# Minibinder variants against a helix-turn-helix protein

The target is a helix-turn-helix protein from Pseudomonadota.

Target sequence: MLLHPAQCRAARGLLCWTQDKLASASGVSRSTIKDFERHRHELHRSSEALLIAAFAQSGVELLFDDKLTRGMGVCMRTCSLGG

Starting binder: SSNYERFNVFPLSDDITVFFLRGGSPDDLIVIKDDPDDPFTMEDLREIGRLVVEGSQRLSESAFREMMRRLREIVRTGTAEDAIRFLEEFIREN

Backbone model:
Amino acid sequence: MLLHPAQCRAARGLLCWTQDKLASASGVSRSTIKDFERHRHELHRSSEALLIAAFAQSGVELLFDDKLTRGMGVCMRTCSLGG
Amino acid sequence: SSNYERFNVFPLSDDITVFFLRGGSPDDLIVIKDDPDDPFTMEDLREIGRLVVEGSQRLSESAFREMMRRLREIVRTGTAEDAIRFLEEFIREN
Repeated sequence: MLLHPAQCRAARGLLCWTQDKLASASGVSRSTIKDFERHRHELHRSSEALLIAAFAQSGVELLFDDKLTRGMGVCMRTCSLGG
Repeated sequence: SSNYERFNVFPLSDDITVFFLRGGSPDDLIVIKDDPDDPFTMEDLREIGRLVVEGSQRLSESAFREMMRRLREIVRTGTAEDAIRFLEEFIREN
């Protein structure tokens, strides 16, 4: 298990996505996402992978065990000016 | 070259998450509250969030982790006033 409920919530926030939008983007049902974010159950590995892939396709990735993030985090790709 | 904006994610409870752009202003933190009936108001959560961000910038890693452990218990069992008072005192003393 690599995706924490709080990371999922934060990733959606960065993308300005509702749970419905994440469901359509990932193929994971909205109820599964809602219950996962509320700590009601763990995700199956296939569902976890679909959520992570949907975030990654939109430029959001997870951060773990990083002293710089003070625990867990998320990151979003940006365009650099002038390269 | 690829650049990334990195956000710290601070879970306060099962329903409440604060996240904040590393190096950004604490006033620009983002709060997500999934349960609209949760008694913690957004105003209170933004103040709690600002204090969490302050602690993350000023405290050692071990002190910050202890602060967050105790804060999450207070959020589960207490009030926003309890949480704010705890945070202010903890940051001042550590």

All structures and binding changes here are computational predictions, not measurements.

## D15G

The binder with D15G is a weaker predicted hit than the starting design. Binder loop residue Asp15 forms a salt bridge with target Arg38, and the mutant has no reliable placement on the target. Glycine removes the charge and may also loosen the loop.

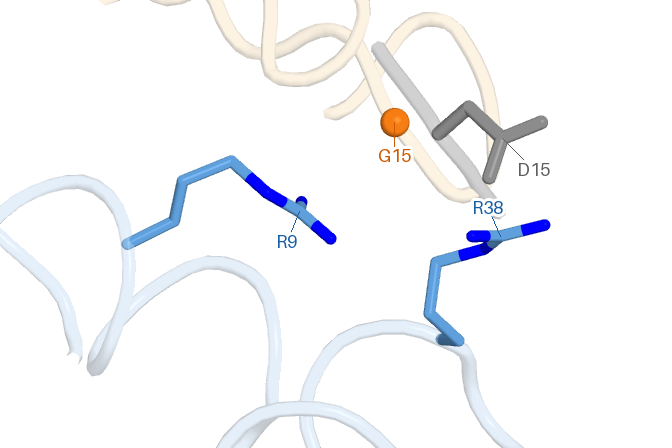
D15G near target Arg9 and Arg38, with the old side chain gray, the new one orange and target residues blue. In every panel, a dashed line is a polar contact in that particular model; only those that persist from model to model count as bonds in the text.

## D34Q

The computed effect of D34Q on binding, judged against the start, is a reduction. Binder loop residue Asp34 pairs with target Arg9 but lies near the like-charged Glu37. With glutamine the binding mode is uncertain, suggesting that the salt bridge is worth more than relief from that repulsion.

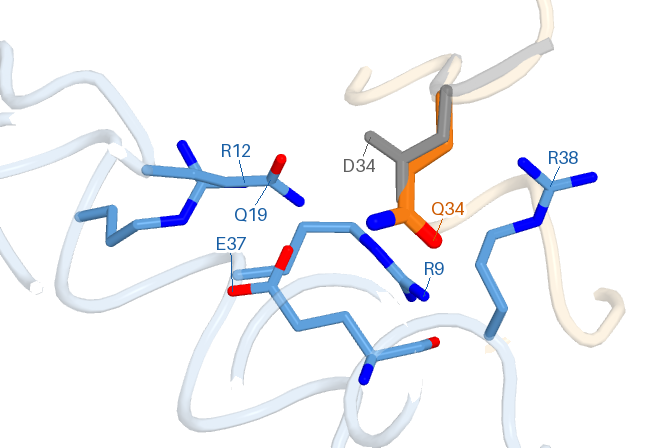
D34Q laid onto the earlier design's pose, with target Arg9, Arg12 and Glu37.

## F7K, V9I and D15W

In the F7K, V9I, D15W mutant, predicted recognition of the target is far poorer than at the start. On the binder's first strand, Phe7 touches target Leu14, while Val9 nestles among target Ala6, Ala10 and Met72 through Val74. No convincing complex forms. Burying a lysine, crowding the valine site or losing the Asp15 salt bridge could each contribute.

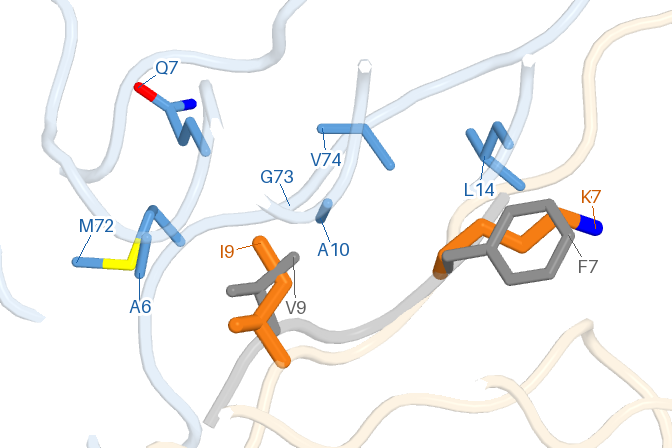
V9I and F7K with target Ala6, Ala10, Leu14 and Val74.

## E5L, R6I and F64L

In silico, E5L, R6I and F64L together should leave affinity about where it starts. The new strand residues Leu5 and Ile6 still touch target Thr78 and Leu63 respectively, and helical Leu64 still meets target Arg70. Binder Ser2 gains contact with target Arg77 while binder Asp15 loses its salt bridge, so gains and losses may cancel. The mutations are not kept.

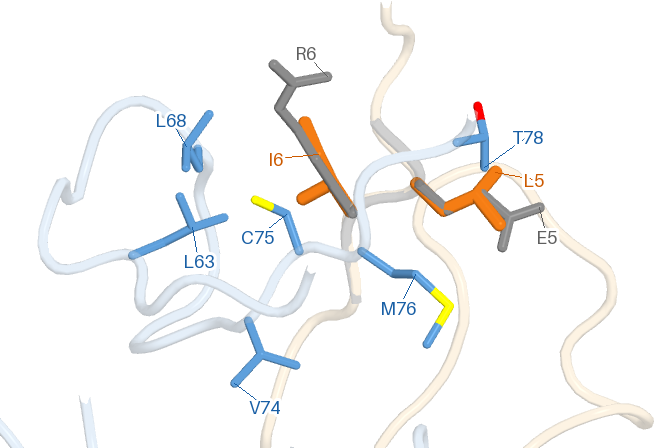
E5L and R6I with target Leu63, Met76 and Thr78.

## T17I

The binder bearing T17I is predicted to engage the target less tightly than the start does. On the binder's second strand, Thr17 rests against target Ala6 and hydrogen-bonds to target Arg9. The mutant cannot be placed with confidence, perhaps because isoleucine adds bulk and lacks the hydroxyl.

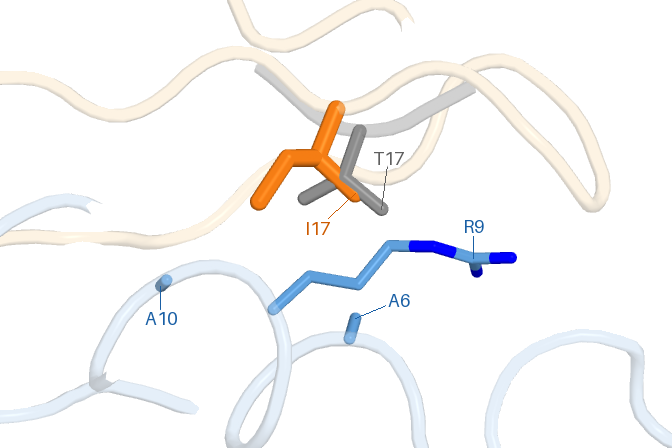
T17I with target Ala6, Arg9 and Ala10.

## N3E, Y4R and R85E

With N3E, Y4R and R85E, the binder is expected to hold the target far less firmly than the start. Binder Asn3 makes backbone hydrogen bonds with target Thr78, and Tyr4 lies against target Cys75 and Arg77, hydrogen-bonding to the latter. Helical binder Arg85 has no lasting contact. The mutant finds no clear pose. Placing arginine beside target Arg77 is a plausible cause, though it is not isolated.

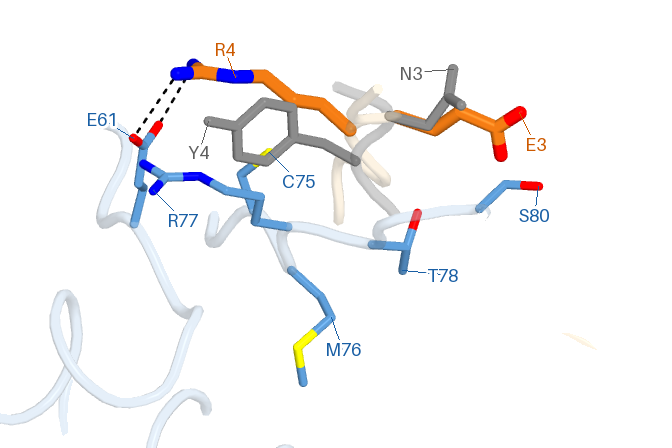
Y4R and N3E with target Cys75, Arg77 and Thr78.

## L59V

The L59V binder is predicted to be a comparable hit to the start. Binder loop residue Leu59 has a backbone hydrogen bond to target Arg70, which valine only grazes. That contact seems to matter little, and leucine stays.

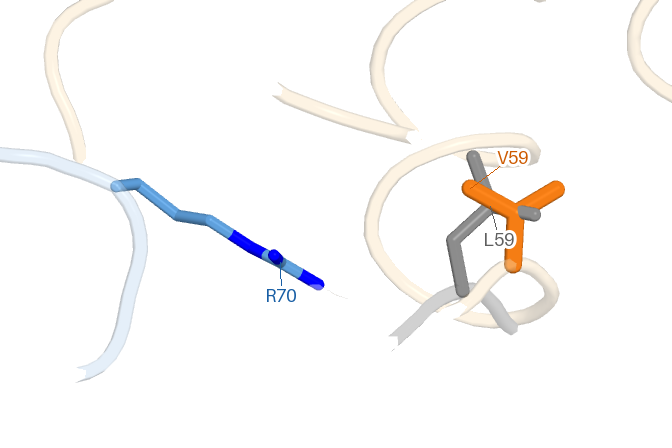
L59V beside target Arg70.

## R22G

The modelled effect of R22G, judged against the start, is a large reduction in binding. Binder loop residue Arg22 leans on target Leu68, and with glycine no dependable complex emerges. Lost packing or extra backbone flexibility could be responsible.

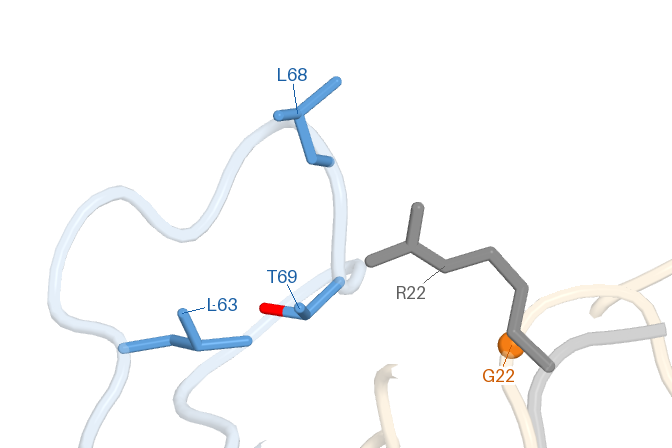
R22G with target Leu63, Leu68 and Thr69.

## F19V

In the F19V mutant, predicted recognition is greatly improved over the start. On the binder's second strand, Phe19 presses against Ala10, Gly13 and Leu14 of a target helix. Valine keeps only the Ala10 contact, while binder Pro11 now reaches target Met72. The ring probably crowds the helix, so a smaller hydrophobic group lets the sheet settle. F19V is carried forward as the best design so far.

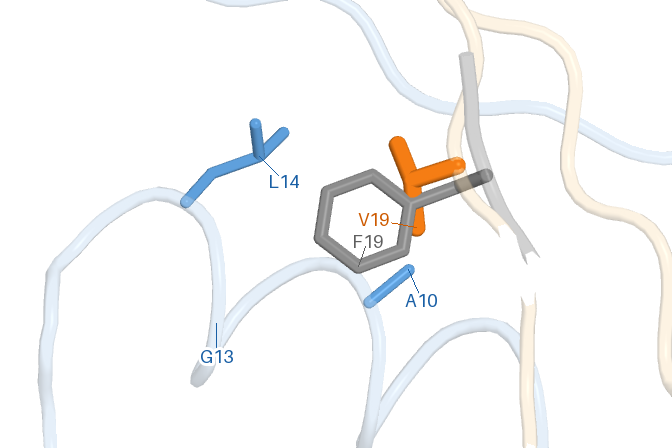
F19V with target Ala10, Gly13 and Leu14.

## T17K, V19F and R65Q

In silico, T17K, V19F and R65Q should lower affinity far below that of the best design so far. Binder Thr17 hydrogen-bonds to target Arg9, Val19 touches target Ala10, and helical Arg65 makes no steady contact. The mutant has no trustworthy pose. Restoring the ring undoes the previous gain, and lysine may also repel target Arg9.

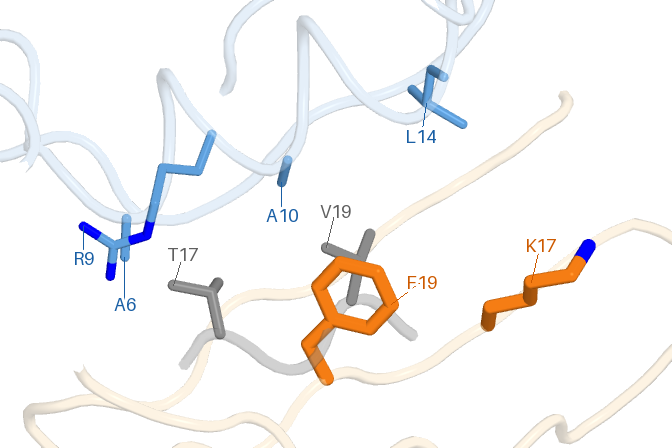
V19F and T17K with target Arg9, Ala10 and Leu14.

## D14P, D37N and M68R

The binder bearing D14P, D37N and M68R is modelled as engaging far less tightly than the best design so far. Binder loop residue Asp14 has a backbone hydrogen bond to target Arg9 and touches target His39, while the other two positions lack stable contacts. The mutant's placement is unresolved. Proline may distort the loop, although arginine at position 68 could also disturb the binder's fold.

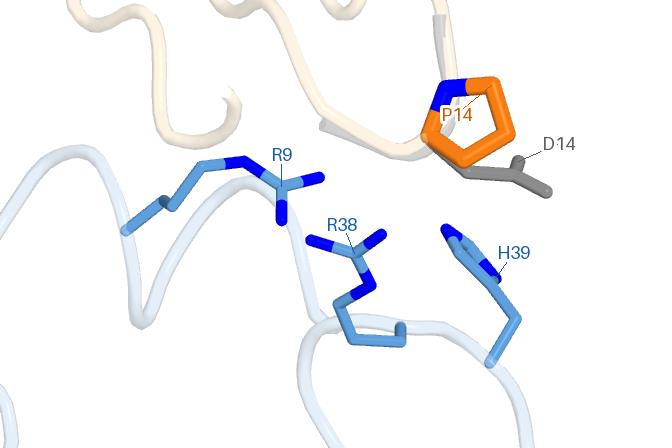
D14P with target Arg9, Arg38 and His39.

## R6I

With R6I, the binder is predicted to hold the target less firmly than the best design so far. Both side chains at this first-strand position touch target Leu63, so the contacts do not explain the loss. The same mutation belongs to the earlier neutral trio, where its partners or the different background may mask a cost.

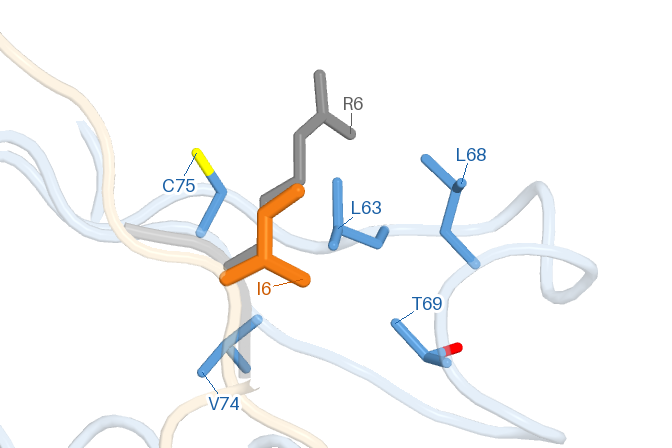
R6I with target Leu63, Leu68 and Thr69.

## V9L

The V9L binder is a far weaker predicted hit than the best design so far. Binder Leu9 keeps the backbone hydrogen bond with target Met72 and most of valine's neighbours, but trades target Ala6 for Gln7. The longer side chain probably fits this snug site poorly, and leucine also favors strands less than valine does.

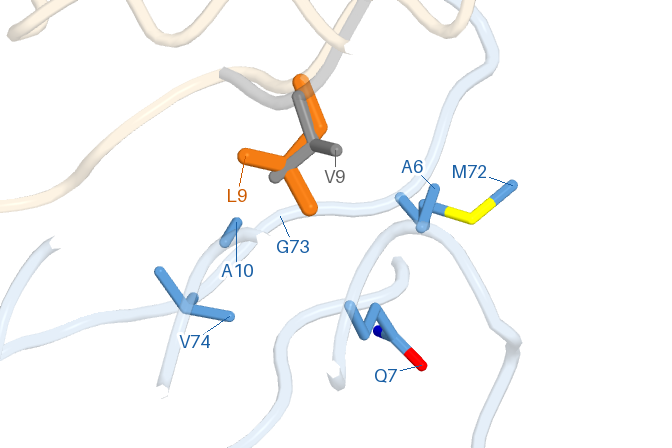
V9L with target Ala6, Gln7, Ala10 and Met72.

## I32V

The computed effect of I32V on binding, judged against the best design so far, is an improvement. On the binder's third strand, Ile32 touches target Arg9 and Ala10, whereas valine touches only Arg9. As at position 19, trimming a side chain may ease the fit against this helix. I32V is carried forward with F19V.

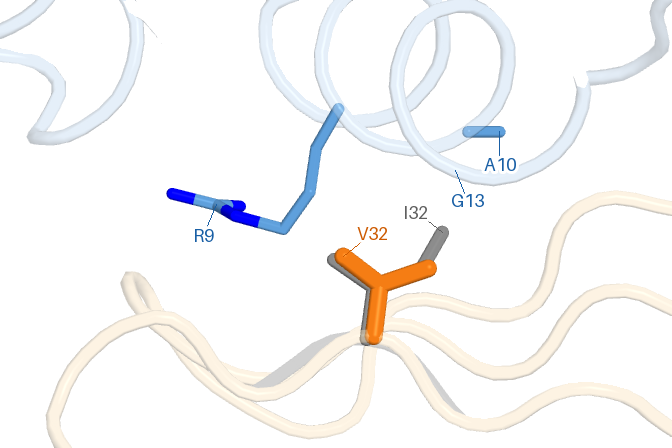
I32V with target Arg9, Ala10 and Gly13.

## R22V

In the R22V mutant, predicted recognition about equals that of the best design so far. Valine in this binder loop meets target Leu68 just as arginine does. Set beside R22G, this suggests that having a side chain matters more than its charge. Arginine stays.

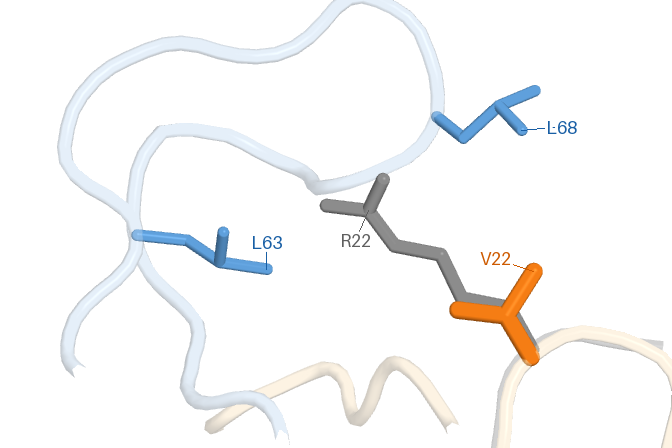
R22V with target Leu63 and Leu68.

## T17Y

In silico, T17Y should sharply lower affinity relative to the best design so far. Binder Thr17 now sits against target Arg9, and tyrosine leaves no well-defined complex. As with isoleucine, the likely problem is too little room, and tyrosine's hydroxyl lies too far out to stand in for threonine's.

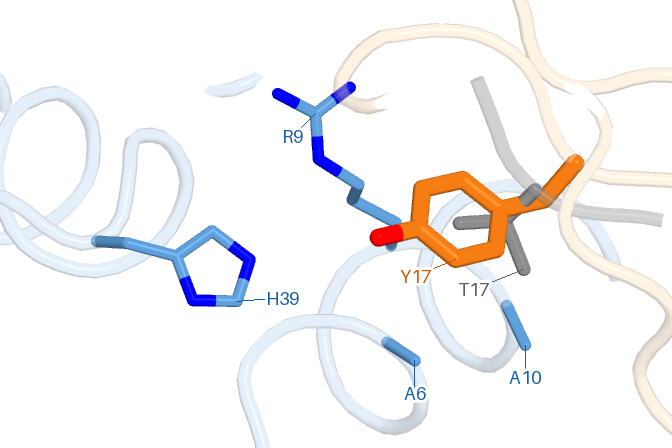
T17Y with target Ala6, Arg9 and His39.

## N8T, D14L and V32M

The binder bearing N8T, D14L and V32M is expected to engage far less tightly than the best design so far. Binder position 8 still only brushes the target, Leu14 keeps aspartate's contacts, and Met32 extends beyond target Arg9 to Gly13. Binder Asp34 gains packing against target Arg9 but loses a salt bridge to Arg12. Binder Thr17 and Val19 also lose their packing against target Arg9 and Leu14 respectively. Methionine may wedge the sheet away from the helix, but no mutation is tested alone.

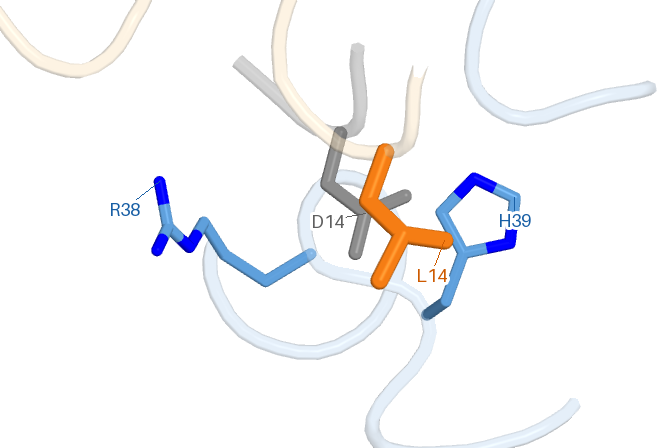
D14L with target Arg38 and His39.

## N3E, E5L and F20A

With N3E, E5L and F20A, the binder is predicted to hold the target more firmly than the best design so far. Binder Glu3 and Leu5 preserve the backbone hydrogen bonds to target Thr78 and Met76 respectively, and Leu5 still touches Thr78. Position 20, on the second strand, has no persistent target contact before or after. These unchanged contacts do not explain the gain, and all three mutations are kept as a group.

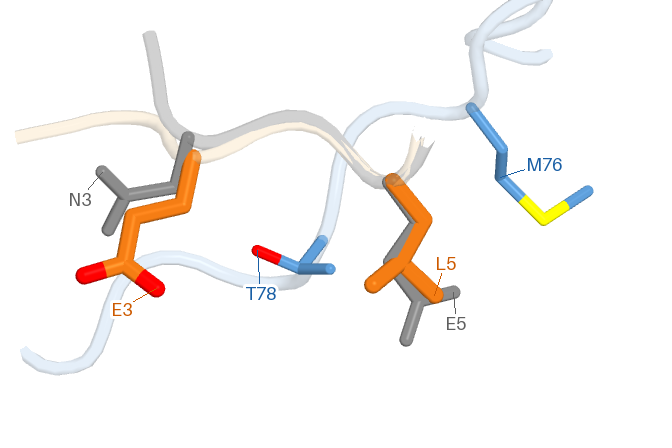
E5L and N3E with target Met76 and Thr78.

## N3E, E5L, F19V, F20A and I32V together

The best design overall carries these five mutations. Its predicted binding is far better than the start's, and its interface is modelled with confidence.

Final binder: SSEYLRFNVFPLSDDITVVALRGGSPDDLIVVKDDPDDPFTMEDLREIGRLVVEGSQRLSESAFREMMRRLREIVRTGTAEDAIRFLEEFIREN

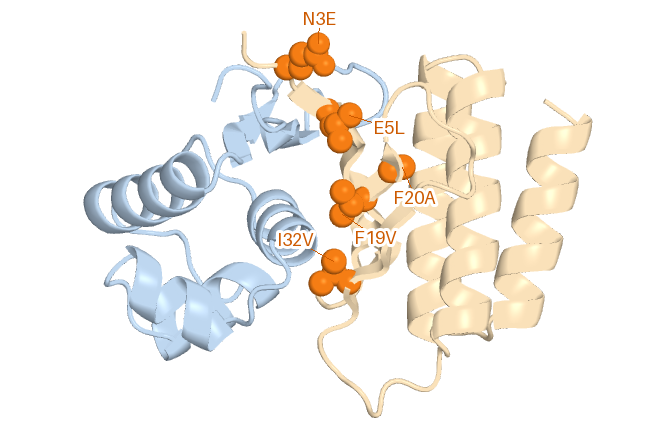
The final complex, with the target pale blue, the binder pale orange and side chains that differ from the start as orange spheres.

The predictions favor a binder strand that pairs, backbone to backbone, with target Met72, Val74, Met76 and Thr78. Along it, the best design keeps aromatic Tyr4 and Phe7, although these are only changed in combinations. Position 9 prefers compact valine to leucine.

Against the target helix spanning Ala6 to Leu14, the predictions favor small, branched side chains: threonine at binder position 17 and valine at 19 and 32. They also favor aspartates at binder positions 15 and 34, facing target Arg38, Arg9 and Arg12, and a side chain at 22, charged or not, that reaches target Leu68.

The changes to avoid are glycine at binder position 15 or 22, isoleucine alone at 6 and, probably, positive charge beside the target's arginines. Above all, the predictions disfavor extra bulk against the target helix, even where a larger side chain touches more of it.